Q: An arginine sits in a loop of endoribonuclease MazF3, offering an antibody Fv a positive charge, a long side chain and a stretch of backbone. Here are the two partners.

Target: MRPIHIAQLDKARPVLILTREVVRPHLTNVTVAPITTTVRGLATEVPVDAVNGLNQPSVVSCDNTQTIPVCDLGRQIGYLLASQEPALAEAIGNAFDLDWVVA

Starting Fv: VH: QVQLVQSGAEVKKPGASVKVSCKAFGYTFTGYKMHWVRQAPGQGLEWVGWIRIFNGDTNYAQKFQGRVTMTRDTSISTAYMELSRLRSDDTAVYYCARENWEYMYFGIWGQGTMVTVSS VL: DIQMTQSPSSVSASVGDRVTIACRASESIEDFVNWYQQRPGKAPQLLIYAASNLYSGVPSRFSGSGSGTDFTLTINSLQPEDFATYYCQQVFTTRVTFGGGTKLEIK

The two are predicted to dock like this:
């Protein structure tokens, strides 16, 4: 299951780890998607909530992915569930306009 | 054992600069941010800024912007804070402190370096 | 920057008393608050992190509570070694802020 951490961006914010777990121990940077309570209803958003470790209903915002230093990751607060991975794949595909959904 | 050992006391005149060192022992120096905190005699704690050790990025409190420079030398596990254009109200004990990565608390502090600015 | 307002600035108490120290943030900082004790002539020492978690080796008579903007440090049954200055700290933003301190003195 993909971890959700607090990260030190402009403020302490929850983030979903996008970088593959197998390579993370060897990297000095990690790519993340921020998690926000501001829901826009976009095809690039993945709903997350208390089951994932959030204290309010929120969305993973795949339009706002960023790469940050590993030392800016704080504590883990939860996980994206395996059942939610298809939604993440679709949101990422929509955020980067990938052809896999158009066939 | 994890510890931070700071350089000795300094006496400076107004307008001079001071550079305080903080040597780290017993942990992977590059894995952490280092903070600097000062305390004027009889006063509270005042955050000066942090440095991200592995790449040298810094963030300074607004009142010190333009007068403070934080650096490090990873070959000797030492962080530095330099304060320029000193004035009498810069007289304080200056501490380094290591940020815990998980909860961002300061669990490890240096012993403090007294900097006295007098004419 | 986030302001941390700490009250009272000083308090006199006796050994065995219960003391409560308050800290208020200028905006919500969730639970990103730490508490430190500083004895005269010494570096600060961590007591409480993430508003309510007791740091390793800290006596159980210390406790923290609060979330959002209002936070409290409580010391139950004061001991002679507890007469010190106490500071709250926010770590919600990358620019850290301390409260002004509370000096706990023997009555």

How should I read the comparisons?

A: All structures and outcomes here are predicted by a model, and none is measured. Each variant is compared with the parent sequence, meaning the best design so far. Numbering runs sequentially along each chain and follows no antibody scheme. Heavy-chain and light-chain residues belong to the binder.

Q: What happens with heavy-chain E102W/M104D plus light-chain T93Y/T94K?

A: This is a far poorer predicted binder, so the starting design stays. In the parent sequence, heavy-chain E102 lies against that arginine, target R75, and shares a backbone hydrogen bond with it, while heavy-chain M104 rests on target Q8. The light-chain threonines only graze the target's L9 to K11 loop. The variant cannot be placed reliably, so no single swap can be blamed.

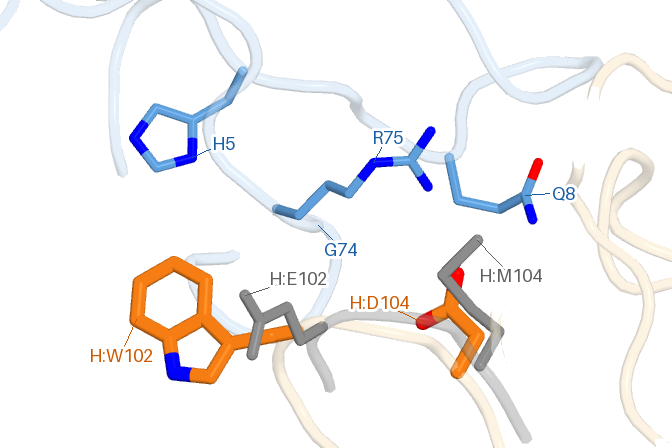
Heavy-chain E102W/M104D is shown near target H5, Q8, G74 and R75, with old side chains gray, new ones orange and target residues blue. In every panel, a dashed line is a polar contact in that particular model; the text follows the consensus of the predictions, so the two can differ.

Q: And heavy-chain K33M/R52E/F54Y with light-chain F32Y?

A: It comes out far behind in the prediction, with no dependable binding geometry. Heavy-chain K33 and R52 both form salt bridges with target D72 in the parent sequence. Removing both positive charges and adding an acid plausibly hurts. However, the swaps also alter the rings that meet target P69 and C71 (heavy-chain F54) and target I6 and A12 (light-chain F32).

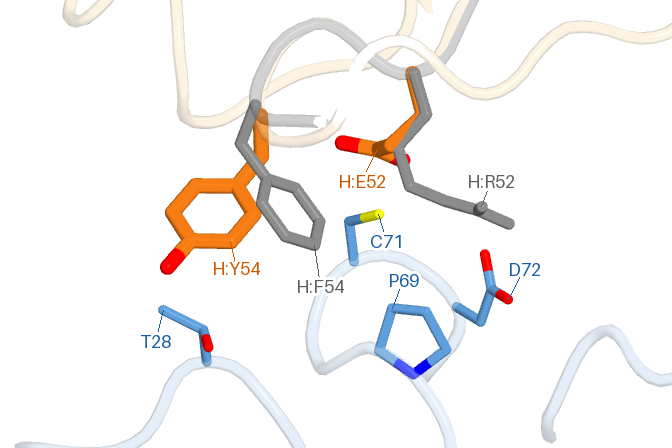
Heavy-chain R52E/F54Y is laid onto the parent's pose beside target T28, P69, C71 and D72.

Q: What does heavy-chain W101P do?

A: It is predicted to improve binding and enters the parent sequence. The tryptophan in CDR-H3 lies against target G74, whereas proline only brushes C71, L73 and G74. These lighter contacts do not explain the gain. Proline restricts the backbone, so it may favor a suitable loop shape.

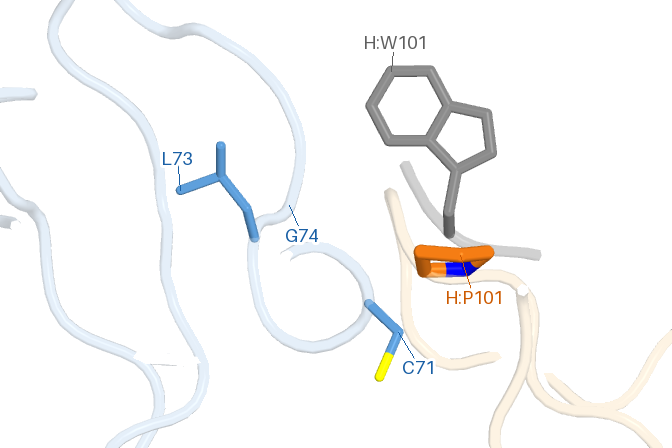
Heavy-chain W101P is shown with target C71, L73 and G74.

Q: How about heavy-chain P101A/Y103L?

A: That pair is a predicted loss. Alanine settles against target C71, but leucine scarcely reaches target R75, where the tyrosine rests. The cost could come from giving up proline's rigidity, from replacing the tyrosine, or from both.

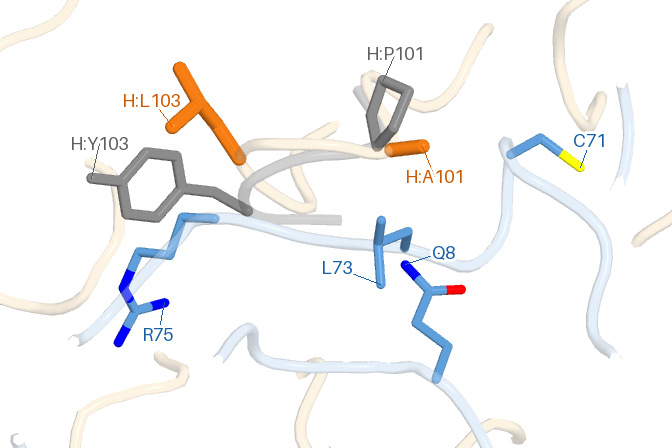
Heavy-chain P101A/Y103L appears with target Q8, C71, L73 and R75.

Q: What about heavy-chain E102D/Y103F?

A: It is computed to be unfavorable. Both positions still lie against target R75, and aspartate makes a backbone hydrogen bond to it that is absent in the current parent sequence. The contacts therefore leave open why a shorter acid and a missing hydroxyl together fare worse.

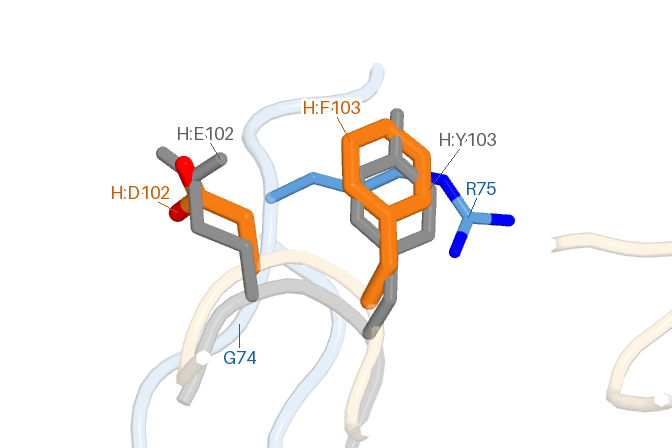
Heavy-chain E102D/Y103F is drawn beside target G74 and R75.

Q: How does light-chain T94A compare?

A: The prediction is essentially unchanged, and threonine stays. Either residue in this CDR-L3 position only skims target Q8, L9 and D10. A hydrogen bond appears between the light-chain V91 backbone and target Q8, without a clear net benefit.

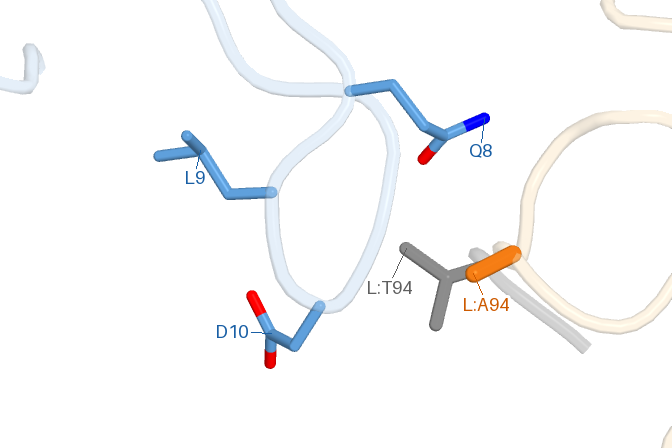
Light-chain T94A is shown with target Q8, L9 and D10.

Q: And heavy-chain R52H with light-chain T93D?

A: This variant comes out ahead in the prediction, and both swaps carry forward. Histidine keeps the packing against target P69 and C71 but gives up the salt bridge to D72. The new aspartate touches target D10 and K11 only lightly. Elsewhere, heavy-chain K33 and E99 gain hydrogen bonds to target Q8, and light-chain E27 gains a salt bridge to target K11. Extra negative charge near that lysine may help, but the two swaps cannot be separated.

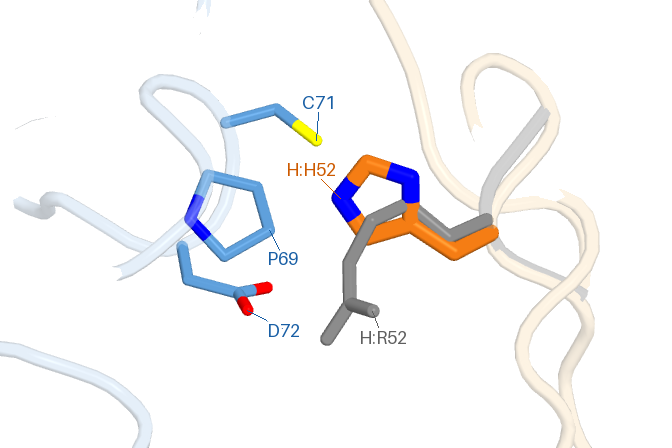
Heavy-chain R52H appears beside target P69, C71 and D72.

Q: What follows from light-chain D31Q/F32Y?

A: A large predicted loss follows, and the variant has no trustworthy placement. In the parent sequence, light-chain D31 forms a salt bridge with target R75, and light-chain F32 covers target I6 and A12. Losing the charge pair or bringing a hydroxyl to that nonpolar patch could each be costly.

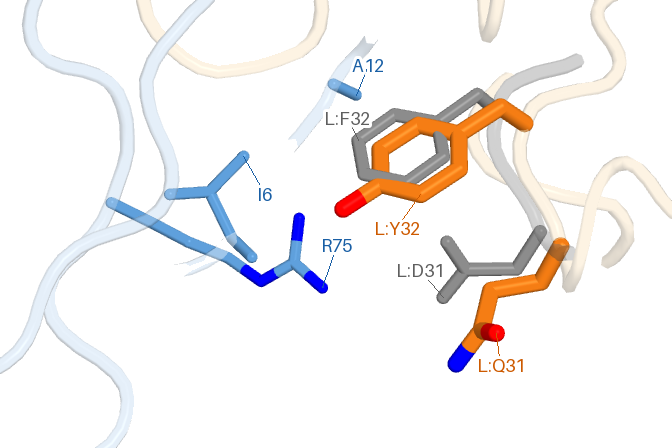
Light-chain D31Q/F32Y is drawn with target I6, A12 and R75.

Q: What about heavy-chain K33E/H52N/Y103I with light-chain F32G?

A: It is predicted to impair binding severely, and its position on the target is unresolved. Glutamate replaces a lysine that bonds to target Q8 and D72, so repulsion from D72 is plausible. The other swaps remove rings that rest on target P69, C71, R75, I6 and A12, and any of them could contribute.

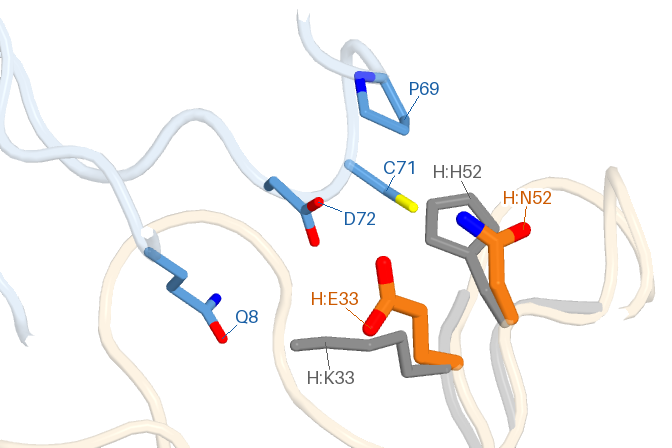
Heavy-chain K33E/H52N is laid onto the parent's pose near target Q8, P69, C71 and D72.

Q: How does heavy-chain H52R/F54V/E99N/M104F fare?

A: It is a better predicted binder and becomes the parent sequence. Arginine restores the salt bridge to target D72. Valine sits against target T28, as the phenylalanine it replaces does by this stage. Asparagine loses the glutamate's hydrogen bond to target Q8, while the light-chain V91 backbone gains one. Heavy-chain F104 extends the packing from target Q8 to I6 and G74. The gain belongs to the set as a whole.

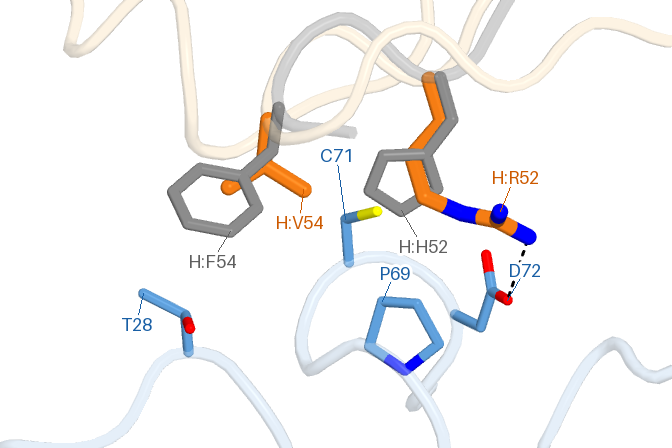
Heavy-chain H52R/F54V is shown with target T28, P69, C71 and D72.

Q: And heavy-chain E102R with light-chain T94Q?

A: The prediction puts it far behind. Arginine keeps the backbone bond and packing with target R75, but it places like charges together, which may be the problem. Meanwhile, glutamine trades threonine's backbone bond and packing with target D10 for hydrogen bonds to the backbone of target Q8 and L9, plus packing against L9. That shift could also matter.

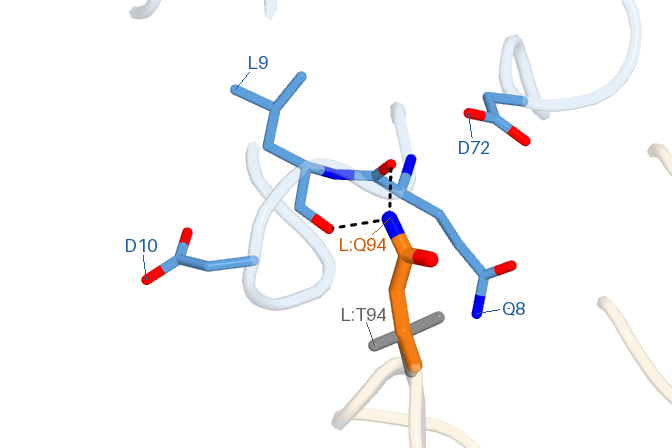
Light-chain T94Q appears with target Q8, L9, D10 and D72.

Q: What does heavy-chain R52H/F104M give?

A: It gives a predicted gain, and both swaps are kept. Histidine still meets target P69 and C71, and now lies against D72 and hydrogen-bonds to it in place of the salt bridge. Methionine retains only the packing with target Q8. Since undoing these two earlier swaps helps, the earlier benefit probably involves heavy-chain F54V, E99N or both.

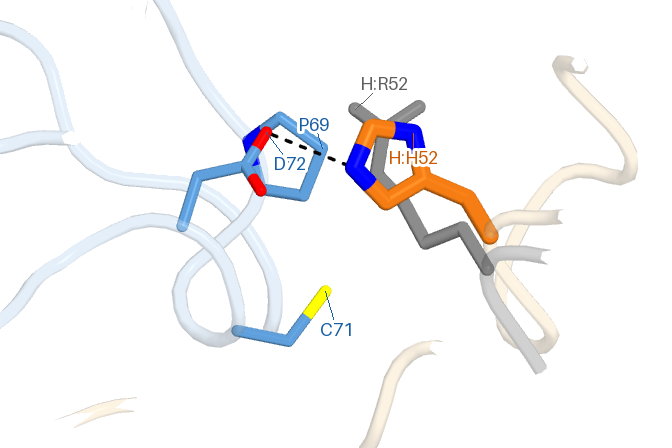
Heavy-chain R52H is drawn beside target P69, C71 and D72.

Q: What about heavy-chain V54T/E102K?

A: It is computed to be strongly unfavorable. Threonine leaves target T28 and only grazes C71, and heavy-chain H52 loses its packing with target D72, although the heavy-chain P101 backbone gains a bond to target Q8. Lysine preserves the glutamate's contacts with target R75. Charge repulsion there is again a reasonable inference, though a second swap again clouds it.

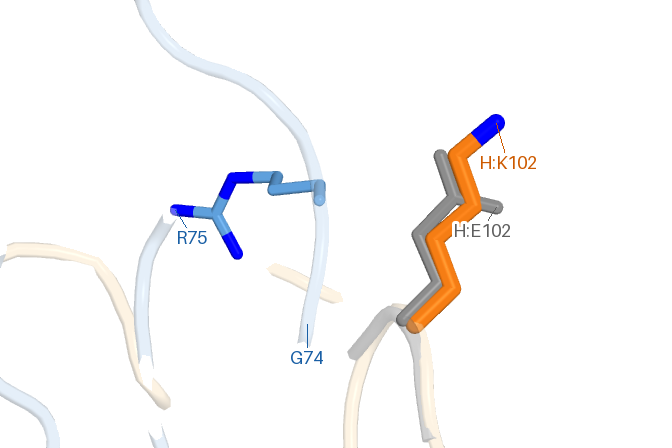
Heavy-chain E102K is shown near target G74 and R75.

Q: How does light-chain F32V do?

A: It is a poorer predicted binder. Phenylalanine spans target I6 and A12, while valine makes no lasting contact. With only this swap in play, the likely reason is that valine is too short to reach the nonpolar patch.

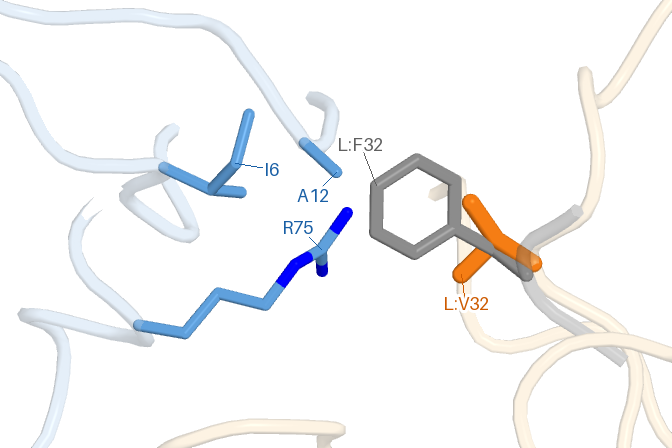
Light-chain F32V appears with target I6, A12 and R75.

Q: And heavy-chain Y103I?

A: That swap is predicted to impair binding. Tyrosine lies along target R75, which isoleucine hardly reaches. Heavy-chain H52 also loses its packing against target C71, suggesting that the effect spreads beyond the swapped position.

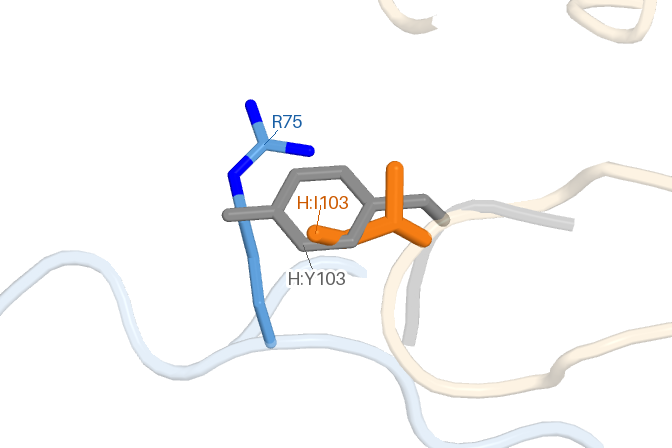
Heavy-chain Y103I is drawn beside target R75.

Q: What about heavy-chain Y103Q?

A: It comes out about level in the prediction, and tyrosine stays. Glutamine also makes only slight contact with target R75, so reduced packing alone cannot explain the isoleucine result. A new hydrogen bond from the light-chain F92 backbone to target Q8 may compensate, or this position may prefer a side chain with a polar end.

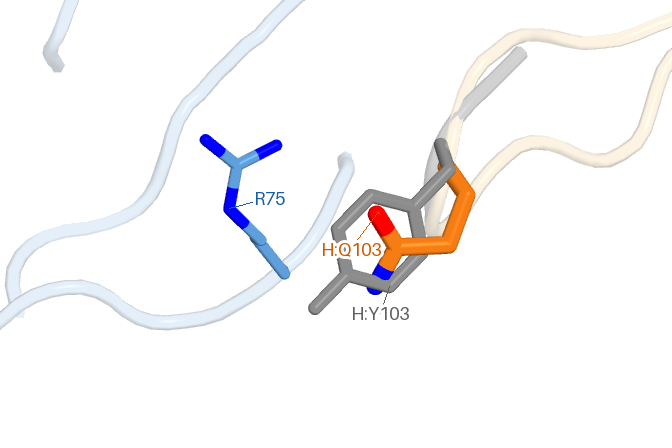
Heavy-chain Y103Q is shown beside target R75.

Q: Which design is best overall?

A: The one carrying heavy-chain R52H/F54V/E99N/W101P and light-chain T93D, a far better predicted binder than the start.

Its sequence: VH: QVQLVQSGAEVKKPGASVKVSCKAFGYTFTGYKMHWVRQAPGQGLEWVGWIHIVNGDTNYAQKFQGRVTMTRDTSISTAYMELSRLRSDDTAVYYCARNNPEYMYFGIWGQGTMVTVSS VL: DIQMTQSPSSVSASVGDRVTIACRASESIEDFVNWYQQRPGKAPQLLIYAASNLYSGVPSRFSGSGSGTDFTLTINSLQPEDFATYYCQQVFDTRVTFGGGTKLEIK

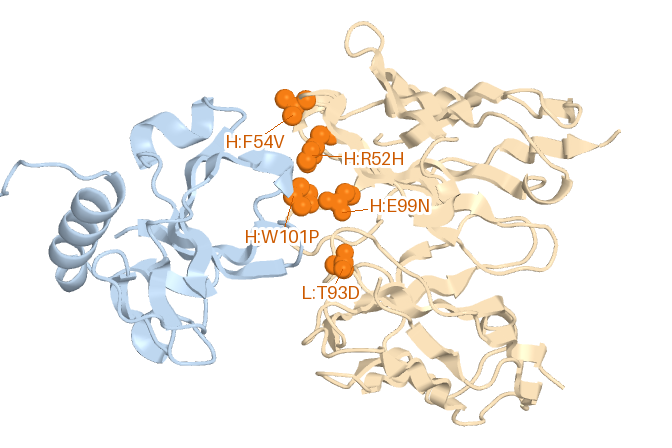
The whole final complex shows the target in pale blue and the binder in pale orange, with side chains that differ from the start as orange spheres.

Q: What does this target want from a binder?

A: Around target D72, the predictions favor a positive heavy-chain K33 and a heavy-chain H52 that hydrogen-bonds to the acid while covering target P69 and C71. Arginine also fits at that second position. Nearby, heavy-chain V54 supplies a small nonpolar contact with target T28.

In the heavy-chain CDR-H3, they favor proline at 101, glutamate at 102 alongside target R75, and tyrosine or glutamine at 103, with methionine at 104 resting on target Q8.

On the light chain, they favor a nonpolar ring at 32 over target I6 and A12. In the final model, light-chain E27 and D93 both form salt bridges with target K11, and light-chain F92 lies against target K11 and A12. The backbones of light-chain V91, F92 and T94 bond to target Q8, A12 and D10, respectively.

The predictions disfavor valine at light-chain 32 and isoleucine at heavy-chain 103. On the less direct evidence of combined swaps, they also argue against acids facing target D72, positive charge at heavy-chain 102 and tyrosine at light-chain 32.